Q: What surface does this minibinder cover on its target, ATP synthase subunit delta?

Target: MAVSEAIARRYASAYFDLAEEAGEVDRRGEELSEVAEALGDPRVVQVLASPRLSAEQRIETALALLEGRSEPVRNLMRLLIQHGRIAALPAVVTHYRRLSDEASGVVRAEVTAAIPVDRGLEERIGRTLSERLGGQVQTAVRQDPAILGGLIIRVGDRVIDGSVRTRLQQLRAALA

Starting binder: MSSSSSSSKREEALELYRDFLELAEENEERLERAKEEGDREEIRRAEFVIRVYRHLVRIYRELLQ

Computed backbone of the complex, before any changes:
Amino acid sequence: MAVSEAIARRYASAYFDLAEEAGEVDRRGEELSEVAEALGDPRVVQVLASPRLSAEQRIETALALLEGRSEPVRNLMRLLIQHGRIAALPAVVTHYRRLSDEASGVVRAEVTAAIPVDRGLEERIGRTLSERLGGQVQTAVRQDPAILGGLIIRVGDRVIDGSVRTRLQQLRAALA
Amino acid sequence: MSSSSSSSKREEALELYRDFLELAEENEERLERAKEEGDREEIRRAEFVIRVYRHLVRIYRELLQ
Repeated sequence: MAVSEAIARRYASAYFDLAEEAGEVDRRGEELSEVAEALGDPRVVQVLASPRLSAEQRIETALALLEGRSEPVRNLMRLLIQHGRIAALPAVVTHYRRLSDEASGVVRAEVTAAIPVDRGLEERIGRTLSERLGGQVQTAVRQDPAILGGLIIRVGDRVIDGSVRTRLQQLRAALA
Repeated sequence: MSSSSSSSKREEALELYRDFLELAEENEERLERAKEEGDREEIRRAEFVIRVYRHLVRIYRELLQ
């Protein structure tokens, strides 16, 4: 059963708002991630979405699996199962992480690079962006050999162009 | 559709039982590694995942009786 990104975002926002009001954004995010690691497995989702069980049976199973977990995460799972949306759990985690990063001053940057990017290069790109943007930046890097001259950086809806043209203008200004 | 016989239902339950048992065992190895490294957060995560899979193993073991 398919769940739109808008629906997953709504669940993540509601869960985040509760965590923010409690001052526990990081703790609730880690708990959500831990729960999603186990319950988001396709085989567990198959069980929790099975039409062979009633919704109440699926909820009781999920809550038994979540013994000792916080009421917010238990309530989130109840709602997802009640509305047949347990398969959205990985997307809910992704959107929660985005909200958490934004609240802590972490900026997500999508970096398109002309060359292959391994993990070490990705880390260096992230560090460079953090130094240039004056804050905490998390990067998601992809390769597009067709781009001209290096890097295109997208931050939210803005595009920050690290192209050769911009670099030359910065160098020219620095030489006075 | 292959889900209409009691033998087919038993085969599905057995497959899930084996899957959850394997997942539990994999995470037990993960837990042992985390203990050797002293990684408290990884220990906690592995312990939770093991409990989830072991609970599902119990459910499906009972269905197979």

A: A mostly helical one. The binder's two helices cover the target's acidic Glu30, Glu34 and Glu37, a hydrophobic patch including Ala38, Leu39, Val44, Val47 and Leu65, and the basic Arg43 and Arg52. All structures and effects on binding here are computed, not measured.

Q: Binder Val49 rests against target Glu37. If we swap in V49K, does the binder hold on any differently?

A: Yes, it is predicted to hold far better, and becomes the incumbent, the design that further mutations build on. Lys49 touches target Glu37 and Ala38. Its longer, positive side chain probably suits this acidic neighbourhood.

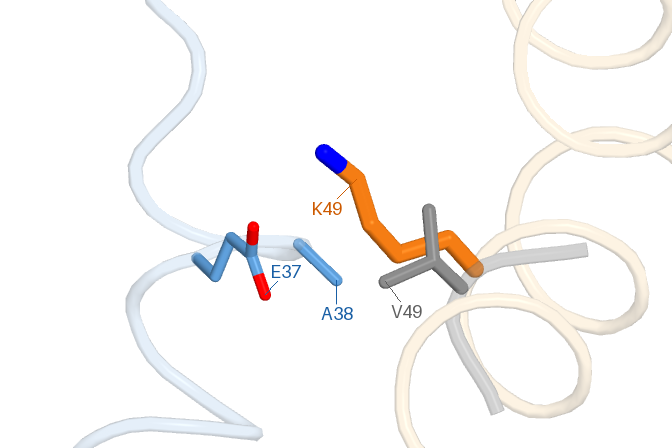
V49K beside target Glu37 and Ala38, with the old side chain gray, the new one orange and target residues blue. Here and below, any dashes link polar atoms that lie close in one sampled model; the discussion ignores those that don't recur across predictions.

Q: Binder Glu41 sits near target Glu30, His55 touches target Leu65, Tyr60 touches target Val47, and Ile50 has no consistent partner. Predict the consequence of E41R/I50V/H55Y/Y60M.

A: Probably no change in engagement, so the incumbent stays. Arg41 forms a salt bridge with target Glu30 and Tyr55 reaches target Ala64, but Met60 only grazes Val47, and binder Leu56 leaves Leu65. Gains and losses may cancel.

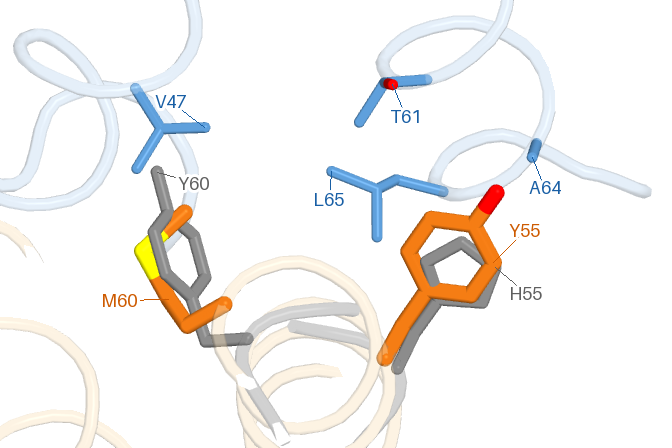
H55Y/Y60M with target Val47, Ala64 and Leu65.

Q: Binder Leu23 touches target Arg43, Glu41 neighbours target Glu30, Arg44 pairs with target Glu30 and Glu34, and Phe48 covers target Glu34, Val35, Ala38 and Arg69. How does L23V/E41L/R44E/F48V rank against the incumbent?

A: The incumbent is predicted to bind far more strongly. The variant cannot be placed reliably. Charge reversal beside the glutamates and loss of the aromatic ring are both plausible causes.

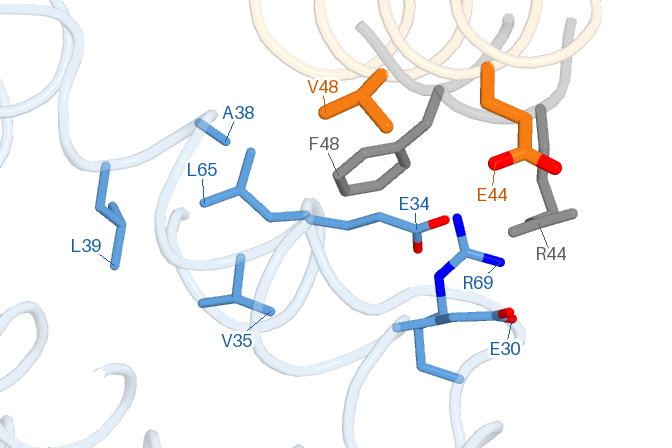
R44E/F48V with target Glu30, Glu34, Val35 and Ala38.

Q: Binder Glu12 contacts target Gln46 and Arg52, Phe20 covers target Arg43, Val44 and Val47, Arg44 has its glutamate partners, and Tyr60 meets Val47. Does E12L/F20M/R44D/Y60F strengthen the hold?

A: No, predicted binding gets far weaker, with no dependable arrangement on the target. Giving up salt bridges and again making position 44 acidic could contribute, though no mutation is isolated.

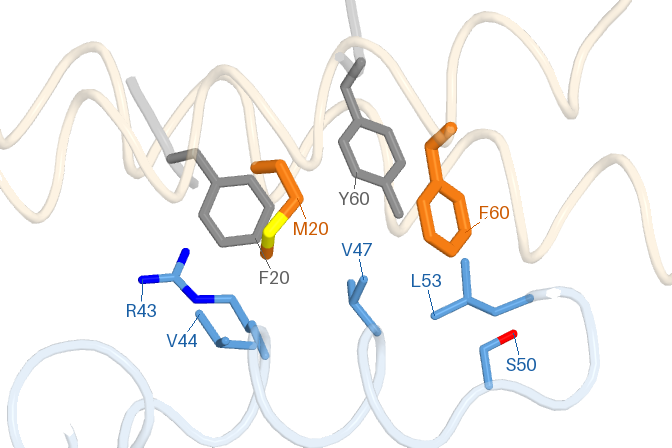
F20M/Y60F with target Arg43, Val44 and Val47.

Q: Binder Leu16 touches target Arg43 and Gln46, Arg30 pairs with target Glu37, and Phe20 and Tyr60 share target Val47. Does swapping in L16W/F20H/R30Y/Y60V change the hold?

A: Yes, the modelled hold is far weaker, and the design is dropped. Its placement is uncertain, but a polar histidine against valines, a bulky tryptophan or the missing positive charge might be responsible.

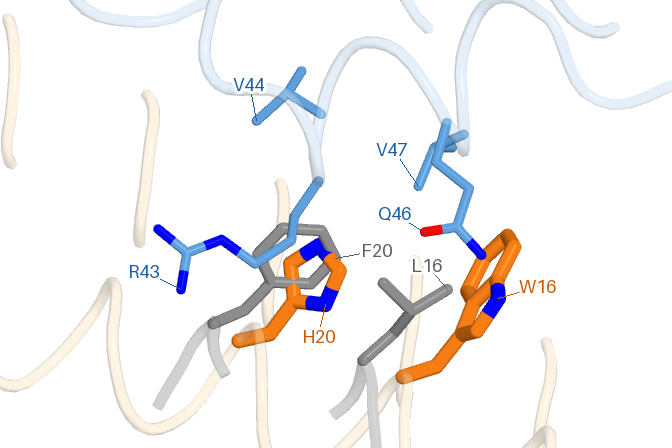
L16W/F20H overlaid on the incumbent's pose, with target Arg43, Val44, Gln46 and Val47.

Q: Binder Lys9 lies against target Arg52. What should K9F do to engagement?

A: Stronger engagement is predicted, making this the incumbent. Phe9 still touches Arg52, probably replacing like-charge repulsion with a favorable contact between an aromatic ring and arginine.

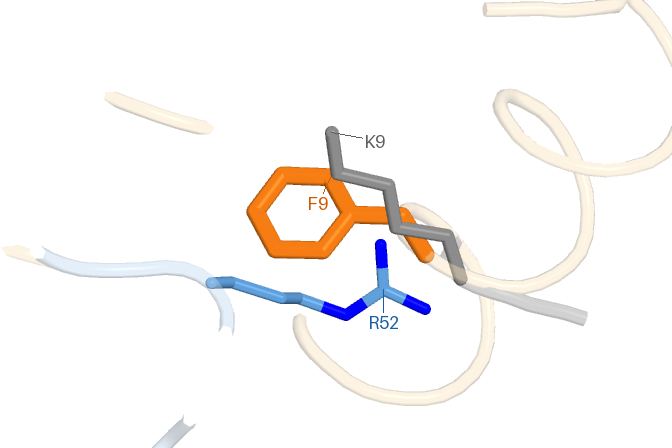
K9F beside target Arg52.

Q: Binder Phe48 covers target Glu34, Val35, Ala38 and Arg69. Which binds more strongly, F48Y or the incumbent?

A: Neither; their predictions look equivalent, so Phe48 stays. Tyrosine keeps those contacts, reaches target Leu39 and hydrogen-bonds to the backbone of target Leu65. The cost of taking its hydroxyl out of water may offset the gain.

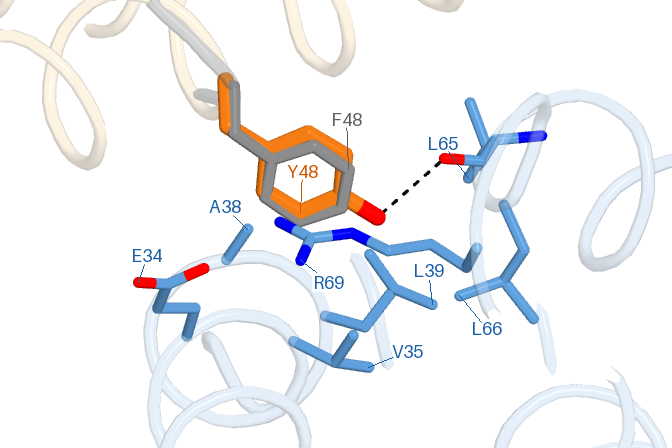
F48Y with target Glu34, Ala38, Leu39, Leu65 and Arg69.

Q: Binder Leu23 touches target Arg43, Glu41 neighbours target Glu30, Val52 meets target Leu39 and Leu65, and Tyr53 grazes target Ala38, Asp41 and Val44. Does L23Y/E41V/V52H/Y53L strengthen binding?

A: No, computed binding is far weaker, and no trustworthy complex emerges. A larger, polar histidine against the target's leucines is one suspect, but any of these mutations could contribute.

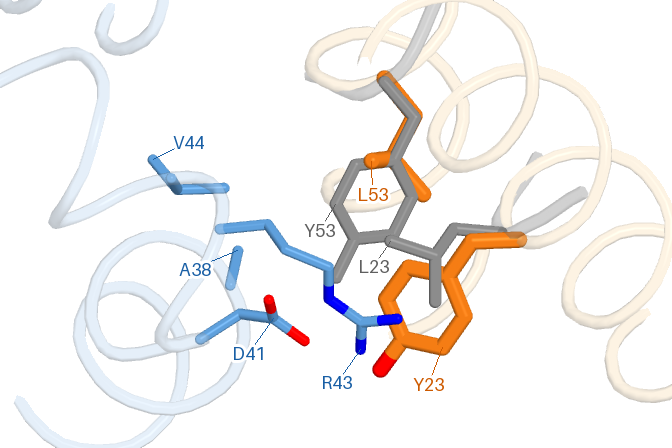
L23Y/Y53L overlaid on the incumbent's pose, with target Ala38, Asp41, Arg43 and Val44.

Q: Binder Arg45 hydrogen-bonds to target Ser33, lies against target Glu34 and forms a salt bridge with target Glu37. With R45K, is the hold any different?

A: Yes, it is predicted to be far weaker. Lys45 only brushes Glu37, although binder Lys49 now pairs with that residue. Charge alone seems insufficient: arginine's broad guanidinium group can reach several partners at once.

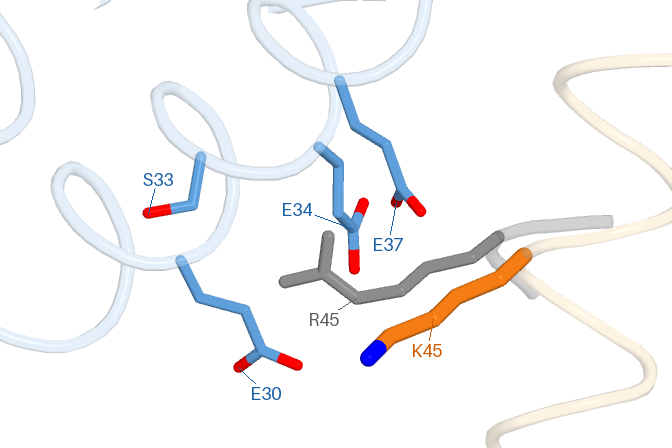
R45K with target Ser33, Glu34 and Glu37.

Q: Binder Tyr60 rests on target Val47. Predict the consequence of Y60M alone.

A: Probably weaker engagement, so Tyr60 stays. Methionine still touches Val47, so the contacts do not explain the loss. A rigid ring may simply cover the valine better.

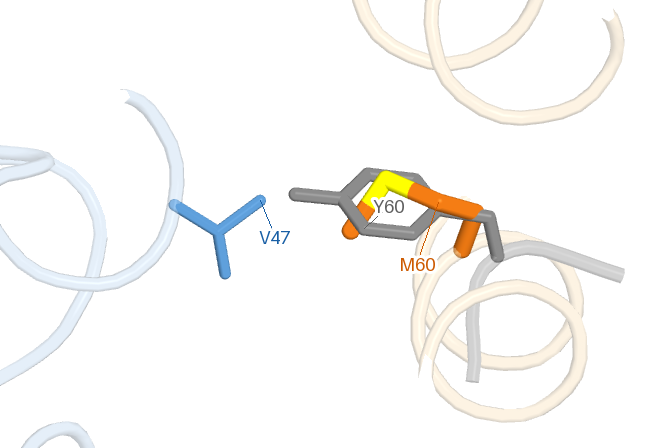
Y60M beside target Val47.

Q: Binder Leu56 sits against target Val44 and Leu65. Rank L56I against the incumbent.

A: The incumbent is predicted to be far stronger, and the variant has no reliable placement. Isoleucine is the same size but branches nearer the backbone, which may spoil a close fit or strain the helix.

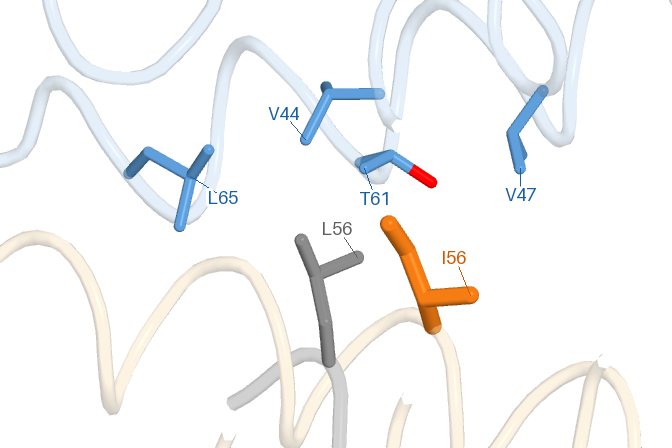
L56I with target Val44, Val47, Thr61 and Leu65.

Q: Binder His55 touches target Leu65. Does H55Y alone strengthen the hold?

A: No, predicted binding stays roughly where it is, and His55 remains. Tyrosine touches target Ala64 as well as Leu65, but the added contact apparently contributes little.

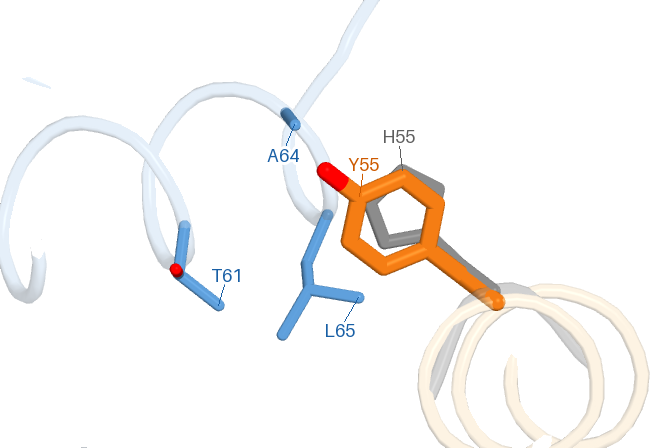
H55Y with target Thr61, Ala64 and Leu65.

Q: Binder Arg45 engages target Ser33, Glu34 and Glu37. If we swap in R45Q, does anything change?

A: Yes, the modelled hold is far weaker. Glutamine hydrogen-bonds to Glu37 and the Glu34 backbone but cannot form a salt bridge, and binder Val52 loses target Leu39. Together with R45K, this suggests the position needs both arginine's charge and its shape.

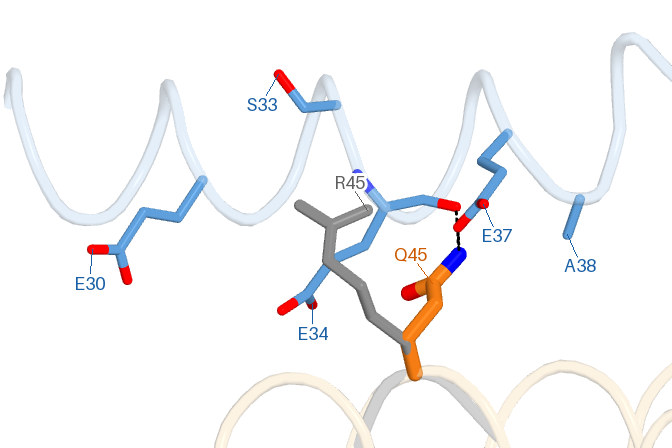
R45Q with target Ser33, Glu34 and Glu37.

Q: Binder Glu41 faces target Glu30, Phe48 covers the patch around target Val35, Ile50 lacks a steady partner, and Tyr53 skims target Ala38, Asp41 and Val44. What should E41R/F48Y/I50V/Y53F do?

A: Stronger engagement is expected, and it becomes the incumbent. Binder Arg41 and Arg45 both form salt bridges with Glu30. Tyr48 adds target Leu39 and the backbone hydrogen bond to target Leu65, Phe53 settles against Val44, and Val50 stays off the interface. Better charge matching and hydrophobic packing may both help. No single mutation can take the credit, and F48Y alone looks neutral.

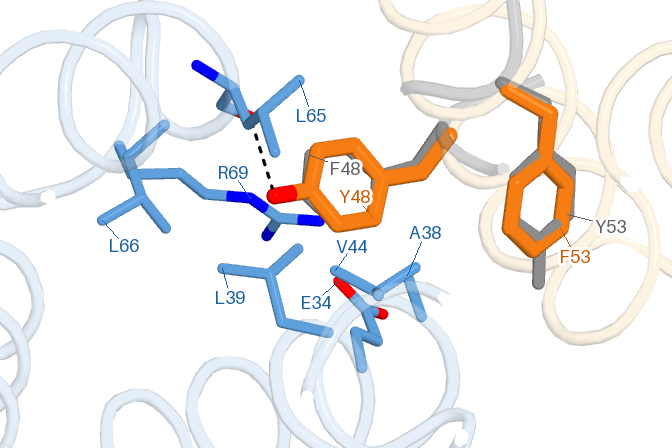
F48Y/Y53F with target Ala38, Leu39, Val44 and Leu65.

Q: Binder Ala24 makes no lasting target contact. Which binds more strongly, A24V or the incumbent?

A: Neither, by prediction, so Ala24 stays. Valine also lacks a target partner, which probably explains the tie.

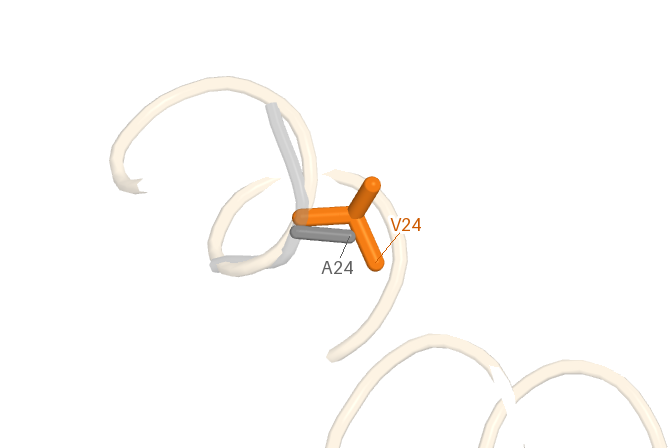
A24V, with no target residue close enough to draw.

Q: Binder Glu29 also lies off the interface. Does E29A strengthen the hold?

A: No, computed binding is about the same, and the incumbent stands. Alanine gains no contact, and the removed charge seems unimportant to the target.

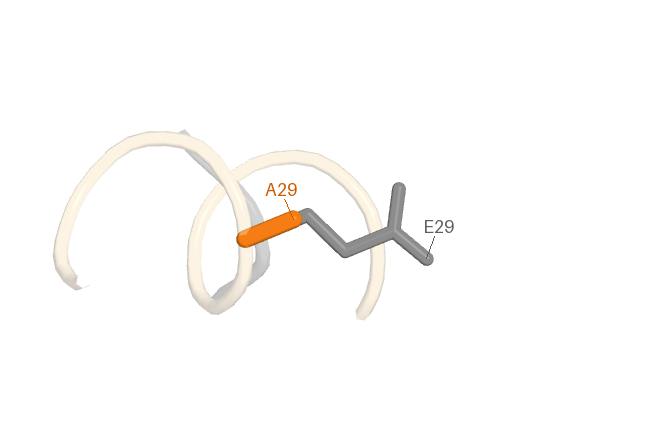
E29A, with no target residue near enough to show.

Q: Binder Arg44 forms a salt bridge with target Glu34. Does swapping in R44T alter the hold?

A: Yes, it is predicted to weaken, so Arg44 stays. Threonine hardly reaches Glu34, and binder Arg45 loses its packing against target Ser33. A short, neutral side chain probably cannot replace the charge pairing.

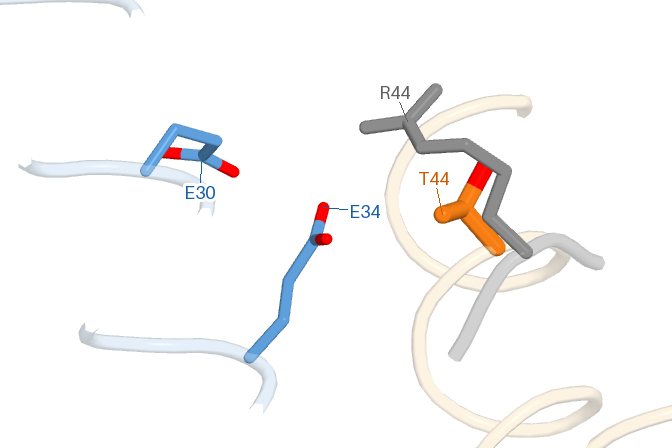
R44T with target Glu30 and Glu34.

Q: Which design is best overall?

A: The one carrying K9F/E41R/F48Y/V49K/I50V/Y53F. It is predicted to bind far better than the start, with a confidently modelled interface.

Its sequence: MSSSSSSSFREEALELYRDFLELAEENEERLERAKEEGDRREIRRAEYKVRVFRHLVRIYRELLQ

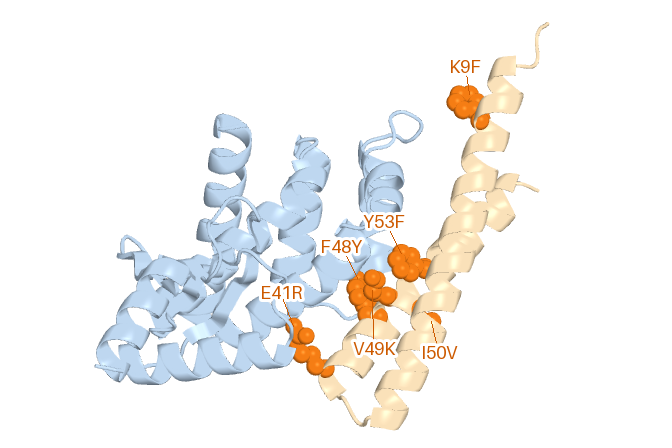
The final complex, with the target pale blue, the binder pale orange and side chains that differ from the start as orange spheres.

Q: What does this target want from a binder?

A: The predictions favor long, positive side chains facing target Glu30, Glu34 and Glu37, supplied by binder Arg30, Arg41, Arg44, Arg45 and Lys49. Single mutations support the last three, and at position 45 neither lysine nor glutamine substitutes.

Over the hydrophobic patch, they favor a ring at binder position 48, Val52, Phe53, Leu56 and Tyr60, with the clearest evidence for the last two. On the binder's first helix, phenylalanine at position 9 suits target Arg52 better than lysine. Binder Glu12 pairs with that arginine, while Leu16, Phe20 and Leu23 cover target Arg43, though their separate contributions are untested.

The predictions argue against removing charge from binder positions 44 and 45, putting isoleucine at 56 or trading the ring at 60 for methionine. Less directly, they discourage acids facing the target's glutamates and histidine at binder positions 20 and 52. Extra contacts alone do not assure stronger predicted binding, and even a conservative mutation can cost a great deal.